Reshaping a nanobody against caffeoyl-CoA O-methyltransferase

The target was caffeoyl-CoA O-methyltransferase, possibly just one domain of it: MISSGRSFDFAFIDADKKNYDSYYEACLRLLRSGGLIVVDNALWGGQVMDSSFTDADTVAIRNLNEKIRDDERVDASLLSVGDGVYLARKR

The starting nanobody was: QVQLVESGGGVVQPGRSLRLSCAASGFTDDDNFDGWYRQAPGKQRELVAYIIDGFGVTRYADSVKGRFTISRDNSKNTMYLQMNSLKPEDTAVYYCARVPLEDISTLYWGQGTQVTVSS

Predicted complex (target, then binder):
Amino acid sequence: MISSGRSFDFAFIDADKKNYDSYYEACLRLLRSGGLIVVDNALWGGQVMDSSFTDADTVAIRNLNEKIRDDERVDASLLSVGDGVYLARKR
Amino acid sequence: QVQLVESGGGVVQPGRSLRLSCAASGFTDDDNFDGWYRQAPGKQRELVAYIIDGFGVTRYADSVKGRFTISRDNSKNTMYLQMNSLKPEDTAVYYCARVPLEDISTLYWGQGTQVTVSS
């Protein structure tokens, strides 16, 4: 759930996957420097890592993971154990 | 030097409880992602629960929700996992893990503690 329209320290993305990119961008606008974005199920049972999965939800998660990896606005770490948790801290 | 040390594992019968502890030492950061992971024989390591210190956020794997509770005692720099209504499928080595949020690229692991649930 994405909470609050005001600047705050923490956002958690666990919603419809096709909109993850939009949620991530909204979180970055609302968070102050040092705020944390958590993306749960970032590996989604391993499907994201397997390029043979091409459904829209898997592609959306994969694209967001690649964006976060390269995003200079955050310091980020993908905890790649199990379903995965992406931690991104706004600079 | 930073260190995570698990304790509280053991052999118990189904339906019983255990409490695991993860003592952290040498860390200077105030805000951390702290998690419990487990690995059963022949299976991949999986996330059980996590707590994000400073934000009051806890999350649980579906397989343990309602039975396990993660908590933290900051005065002891110790994280706990209260495991109630234990089942044979909970048998695993349990690991604590920490990501200091000020140095988010580094994941630290404990050495693990064995939990065995069998009759």

The site lay across several target strands and nearby loops. The nanobody's CDR2 faced target F10, F12 and L36, CDR1 and CDR3 met at L79 and L87, CDR3 ran along D75 to S77, and the framework covered V81. Numbering is sequential along each chain and follows no antibody scheme.

All structures here were computed, and each effect on binding comes from a calculation on the interface, not an experiment. Each round made mutations in the incumbent, the best nanobody so far, and was judged against it.

Round 1 changed F to M at position 33, R to Y at 59 and S to N at 105. F33 had rested on target L79 and L87, R59 had met F12 and formed salt bridges with D14 and D40, and S105 had grazed S77. The set was predicted to weaken binding. No reliable pose emerged, so the loss of F33's ring against the leucines is only one possible cause.

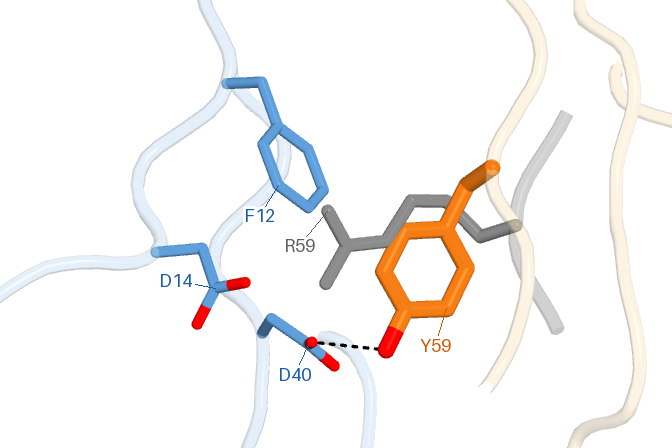
R to Y at position 59 is shown with the old side chain gray, the new one orange and target F12, D14 and D40 blue. These views use one predicted model apiece and draw its polar contacts as dashes; only those that persist from model to model count as bonds in the text.

Round 2 changed E to R at position 102, T to K at 106 and L to R at 107, all in CDR3. E102 had brushed target R89, T106 had no regular partner, and L107 had leaned on L79. Predicted binding weakened. The variant could not be placed with confidence, though a charge beside the nonpolar L79 may have been costly.

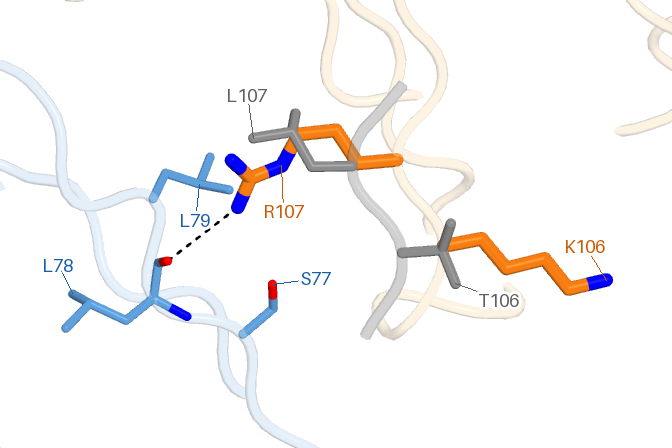
L to R at position 107 and T to K at 106 appear with target S77, L78 and L79.

Round 3 tried I to R at position 52 and R to F at 59. I52 had covered target F10 and L36, while R59 had reached F12, D14 and D40. The pair was predicted to weaken binding greatly. There was no dependable structure, but arginine at 52 plausibly forced a charge into a hydrophobic patch.

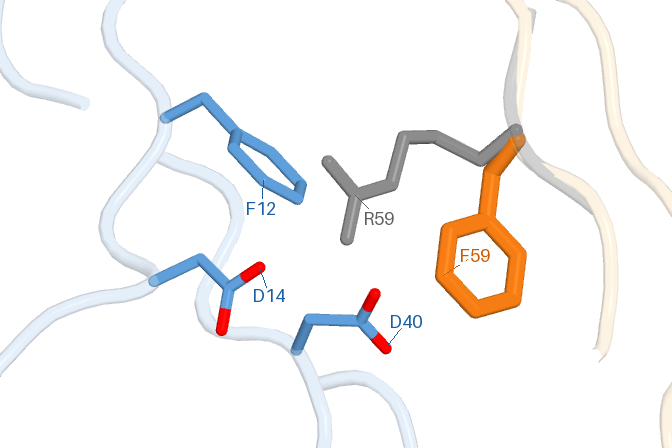
R to F at position 59, laid onto the earlier design's pose, appears with target F12, D14 and D40.

Round 4 changed D to Y at position 31 in CDR1 and G to R at 54 in CDR2. Neither old residue had touched the target consistently. The mutations were predicted to strengthen binding, and both passed into a new incumbent. Y31 hydrogen bonded to the backbone of target G34, while R54 found no lasting partner. Elsewhere, binder R45 gained a backbone hydrogen bond with G82, I52 loosened from L36, and I104 left A88. Tyrosine's longer reach may explain the gain, although it was not tested alone.

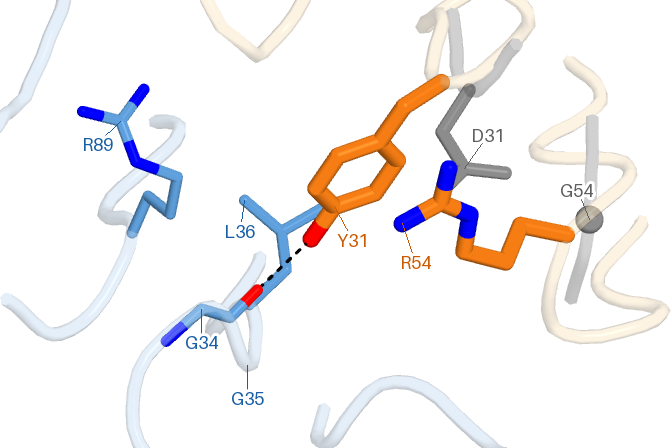
D to Y at position 31 and G to R at 54 appear with target G34, G35, L36 and R89.

Round 5 changed Y to D at position 31, G to D at 56 and L to E at 107. Y31 had bonded to target G34, G56 had no stable contact, and L107 had lain against L79. Predicted binding weakened sharply, and no trustworthy pose was found. Removing the tyrosine and bringing a carboxylate toward L79 could both have hurt.

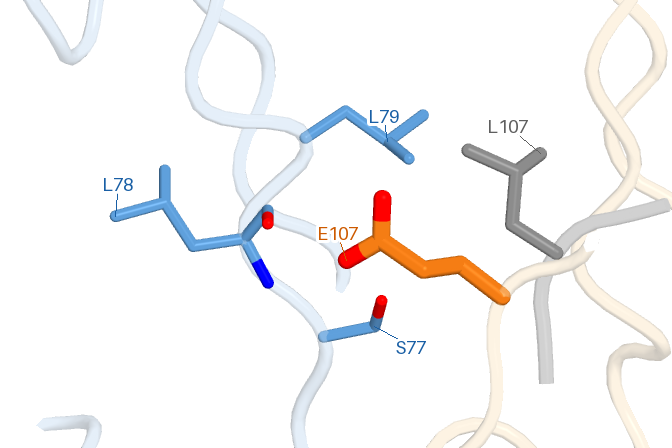
L to E at position 107 appears with target S77, L78 and L79.

Round 6 combined I to E at position 52, V to F at 99 and I to L at 104. I52 had only skimmed target L36 and V38, and V99 had touched L79 and L87. I104 had nestled against D75, A76 and L87, with a backbone hydrogen bond to S77. These mutations were predicted to weaken binding. E52 met F10, F99 added S77, and binder F33 reached V38, but L104 touched only D75 and R89. The bulkier F99 or the differently branched L104 may have unseated CDR3.

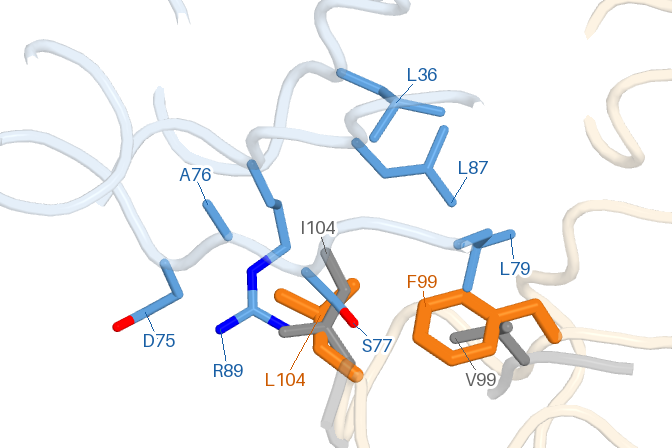
I to L at position 104 and V to F at 99 appear with target D75, A76, S77, L79, L87 and R89.

Round 7 changed V to I at position 99, I to L at 104 and S to D at 105. V99 had met target L79 and L87, I104 had lain along D75 to S77 and L87, and S105 had grazed S77. Binding was predicted to weaken. With no credible pose, contacts could not explain the result.

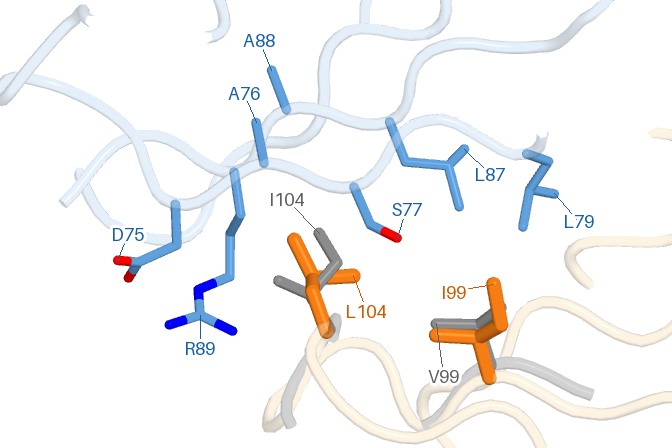
I to L at position 104 and V to I at 99 appear with target D75, A76, S77, L79 and L87.

Round 8 changed F to I at position 33, which faced target L79 and L87, and S to Q at 105, which lightly touched S77. The pair was predicted to weaken binding severely. The pose was uncertain, but a short, branched isoleucine probably could not fill the space of the flat ring.

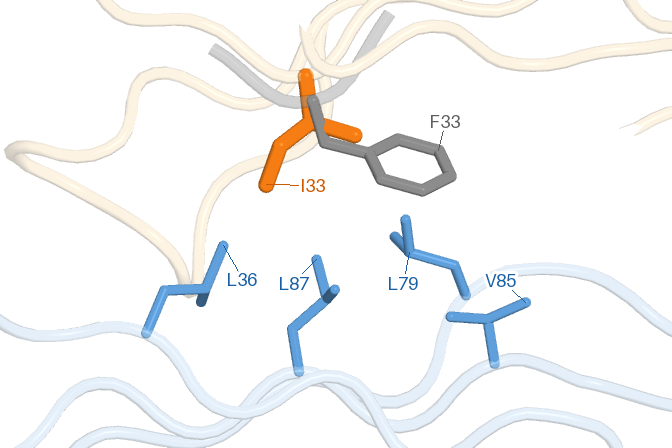
F to I at position 33 appears with target L36, L79, V85 and L87.

Round 9 changed D to N at position 30, Y to N at 31 and F to I at 33. D30 had no regular partner, Y31 had bonded to target G34, and F33 had covered L79 and L87. Predicted binding was much weaker, with no settled pose. Stripping both aromatic side chains from this part of CDR1 is a plausible cause.

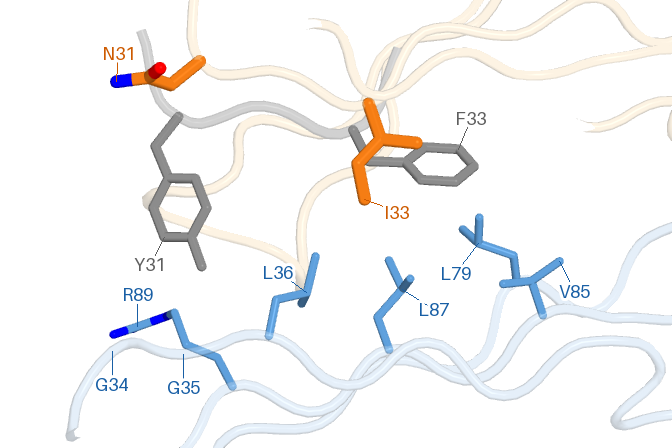
F to I at position 33 and Y to N at 31 appear with target G34, L36, L79 and L87.

Round 10 changed Y to W at position 50, S to K at 105 and L to Q at 107. Y50 had scarcely reached target V38 and D40, S105 had brushed S77, and L107 had rested on L79. The set was predicted to strengthen binding, and the variant became the incumbent. W50 pressed against F12 and V38, K105 hydrogen bonded to the backbone of A76, and I104 regained A88. Q107 only grazed L79, binder V99 left L79, and R45 let go of V81 and G82. The larger ring and new hydrogen bond may together have outweighed those losses.

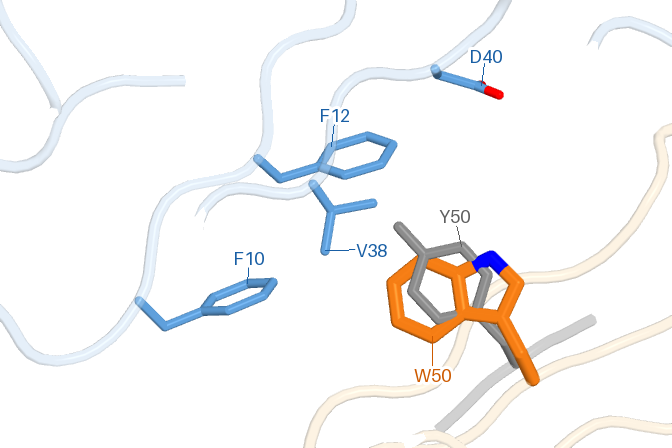
Y to W at position 50 appears with target F10, F12, V38 and D40.

Round 11 changed I to T at position 52, F to P at 55 and R to G at 59. I52 had touched target F10, F55 had covered D9 and F10, and R59 had met F12 and paired with D14. The prediction was for weaker binding. T52 and P55 kept F10, but G59 held nothing, and I104 lost its bond to S77. New contacts from binder Y31, F33 and L47 to target R89, V38 and V85, respectively, apparently could not make up for the smaller CDR2 side chains.

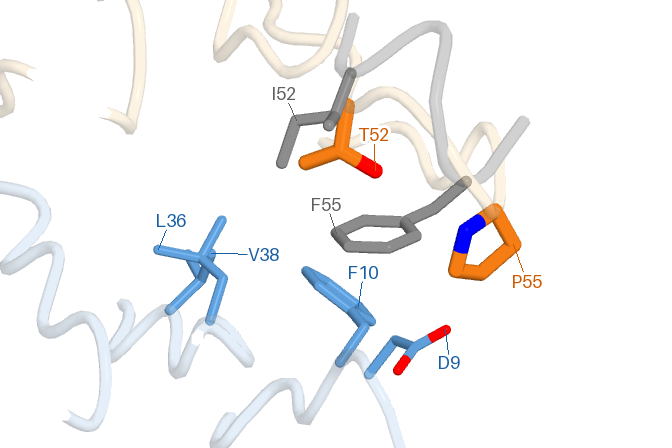
F to P at position 55 and I to T at 52 appear with target D9, F10, L36 and V38.

Round 12 tried F to L at position 33 and D to E at 103. F33 had spanned target L79 and L87, while D103 had no lasting contact. This was predicted to weaken binding. L33 kept only L87, binder V99 lost L87, and E103 remained unengaged. That suggests position 33 needed size and shape as well as hydrophobicity.

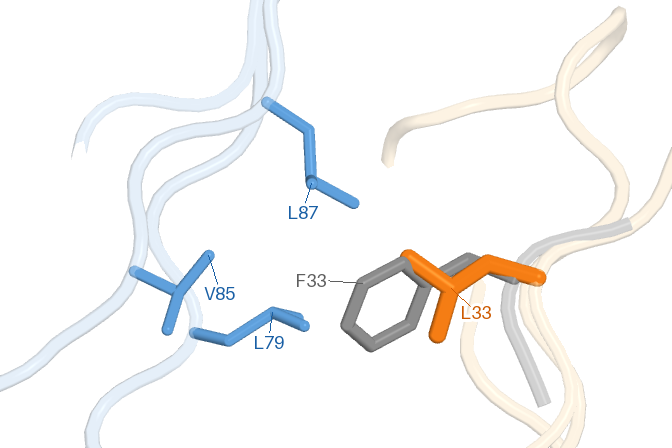
F to L at position 33 appears with target L79, V85 and L87.

Round 13 changed F to V at position 33, I to A at 104 and K to P at 105. F33 had covered target L79 and L87, I104 had engaged D75 to S77, L87 and A88, and K105 had bonded to A76. Predicted binding weakened drastically. No convincing pose resulted, but the smaller side chains probably left gaps, and proline may have distorted the loop.

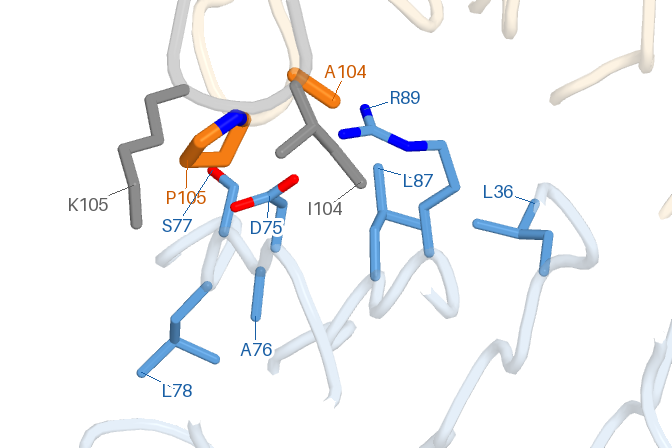
I to A at position 104 and K to P at 105, laid onto the earlier design's pose, appear with target D75, A76, S77 and L87.

Round 14 changed D to E at position 53, V to Y at 57 and R to W at 59. D53 had no consistent partner, V57 had touched target F10, and R59 had met F12 and formed a salt bridge with D14. The mutations were predicted to strengthen binding and were all carried into a new incumbent. Y57 spanned F10 and F12, W59 lay on F12, and E53 stayed unengaged. Broader aromatic packing seems to have more than repaid the lost salt bridge.

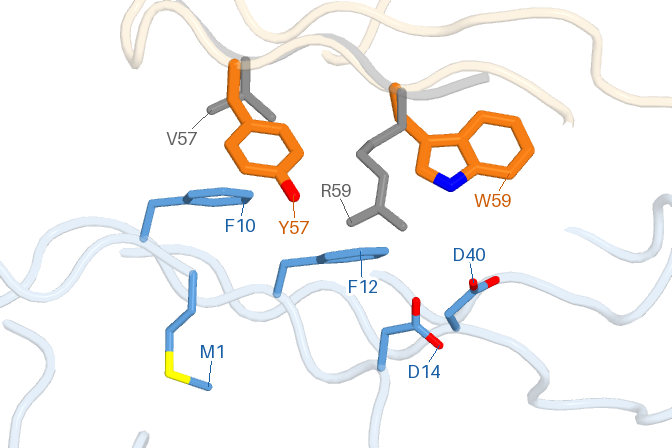
V to Y at position 57 and R to W at 59 appear with target F10, F12, D14 and D40.

Round 15 changed F to I at position 55, W to I at 59 and V to F at 99. F55 had covered target D9, F10 and L36, W59 had met F12, and V99 had touched L87. Binding was predicted to weaken greatly. Without a reliable structure, lost ring contacts in CDR2 and crowding at 99 remain conjectures.

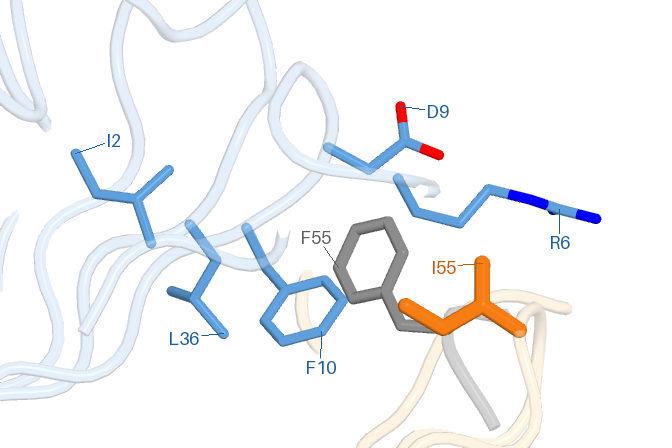
F to I at position 55 appears with target D9, F10 and L36.

Round 16 changed E to D at position 53, Y to V at 57 and T to P at 106. Of the old residues, only Y57 had held the target, at F10 and F12. The set was predicted to weaken binding. V57 reached only F10, and D53 and P106 made no stable contact. Binder W50 lost V38, I104 traded L87 and A88 for R89, and E102 gained a backbone hydrogen bond to R89. Either the missing ring or a proline-driven shift in CDR3 could have been responsible.

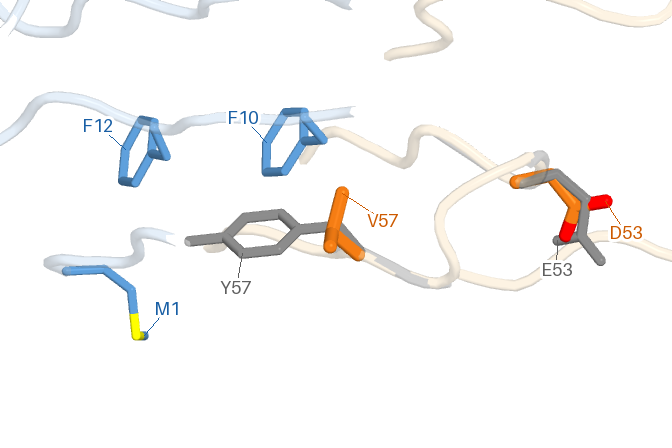
Y to V at position 57 and E to D at 53 appear with target M1, F10 and F12.

Round 17 changed Y to D at position 31, F to Y at 55 and I to L at 104. Y31 had bonded to target G34, F55 had covered D9, F10 and L36, and I104 had met D75, A76, L87 and A88. Predicted binding weakened steeply. Y55 kept that position's contacts and hydrogen bonded to the backbone of D9. L104 gained a backbone bond to S77 but lost D75 and A76, and D31 lost G34. The losses at 31 and 104 probably outweighed the added hydrogen bonds.

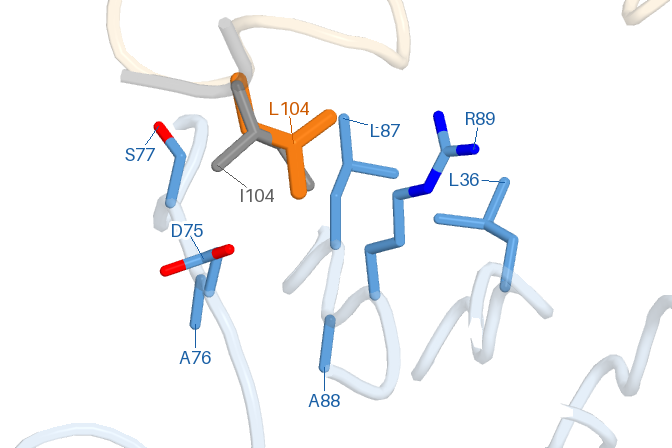
I to L at position 104 appears with target D75, A76, S77, L87 and A88.

The best design overall was the incumbent from round 14, carrying the mutations of rounds 4, 10 and 14: QVQLVESGGGVVQPGRSLRLSCAASGFTDDYNFDGWYRQAPGKQRELVAWIIERFGYTWYADSVKGRFTISRDNSKNTMYLQMNSLKPEDTAVYYCARVPLEDIKTQYWGQGTQVTVSS

It was predicted to bind far more strongly than the starting nanobody, with moderate confidence in its modelled interface.

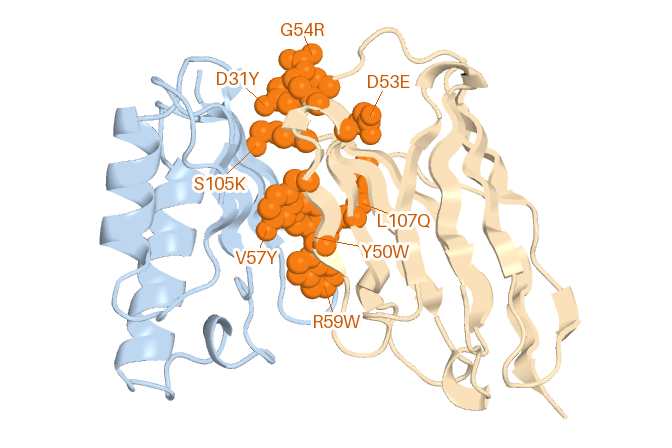
The whole final complex is shown with the target pale blue, the binder pale orange and the side chains that differ from the start as orange spheres.

Against this target, the predictions favored broad hydrophobic coverage of the strands. In CDR2, that meant aromatic W50, F55, Y57 and W59, with aliphatic I52, over target F10, F12, L36 and V38. They also favored phenylalanine at binder position 33 over L79 and L87, a compact valine at 99, and isoleucine at 104 against D75, A76, L87 and A88. Binder Y31 and K105 supplied hydrogen bonds to the target backbone, while the unmutated L101 met L36 and R89, and Y37 and L47 covered V81.

The predictions went against designs with no ring at binder position 33, leucine or alanine at 104, more bulk at 99, smaller side chains at 31, 55, 57 or 59, or a charge at 52 or 107. Because mutations always came in groups, each preference is an inference. Taken together, they favored well-fitted nonpolar packing over keeping a salt bridge or adding hydrogen bonds at that packing's expense.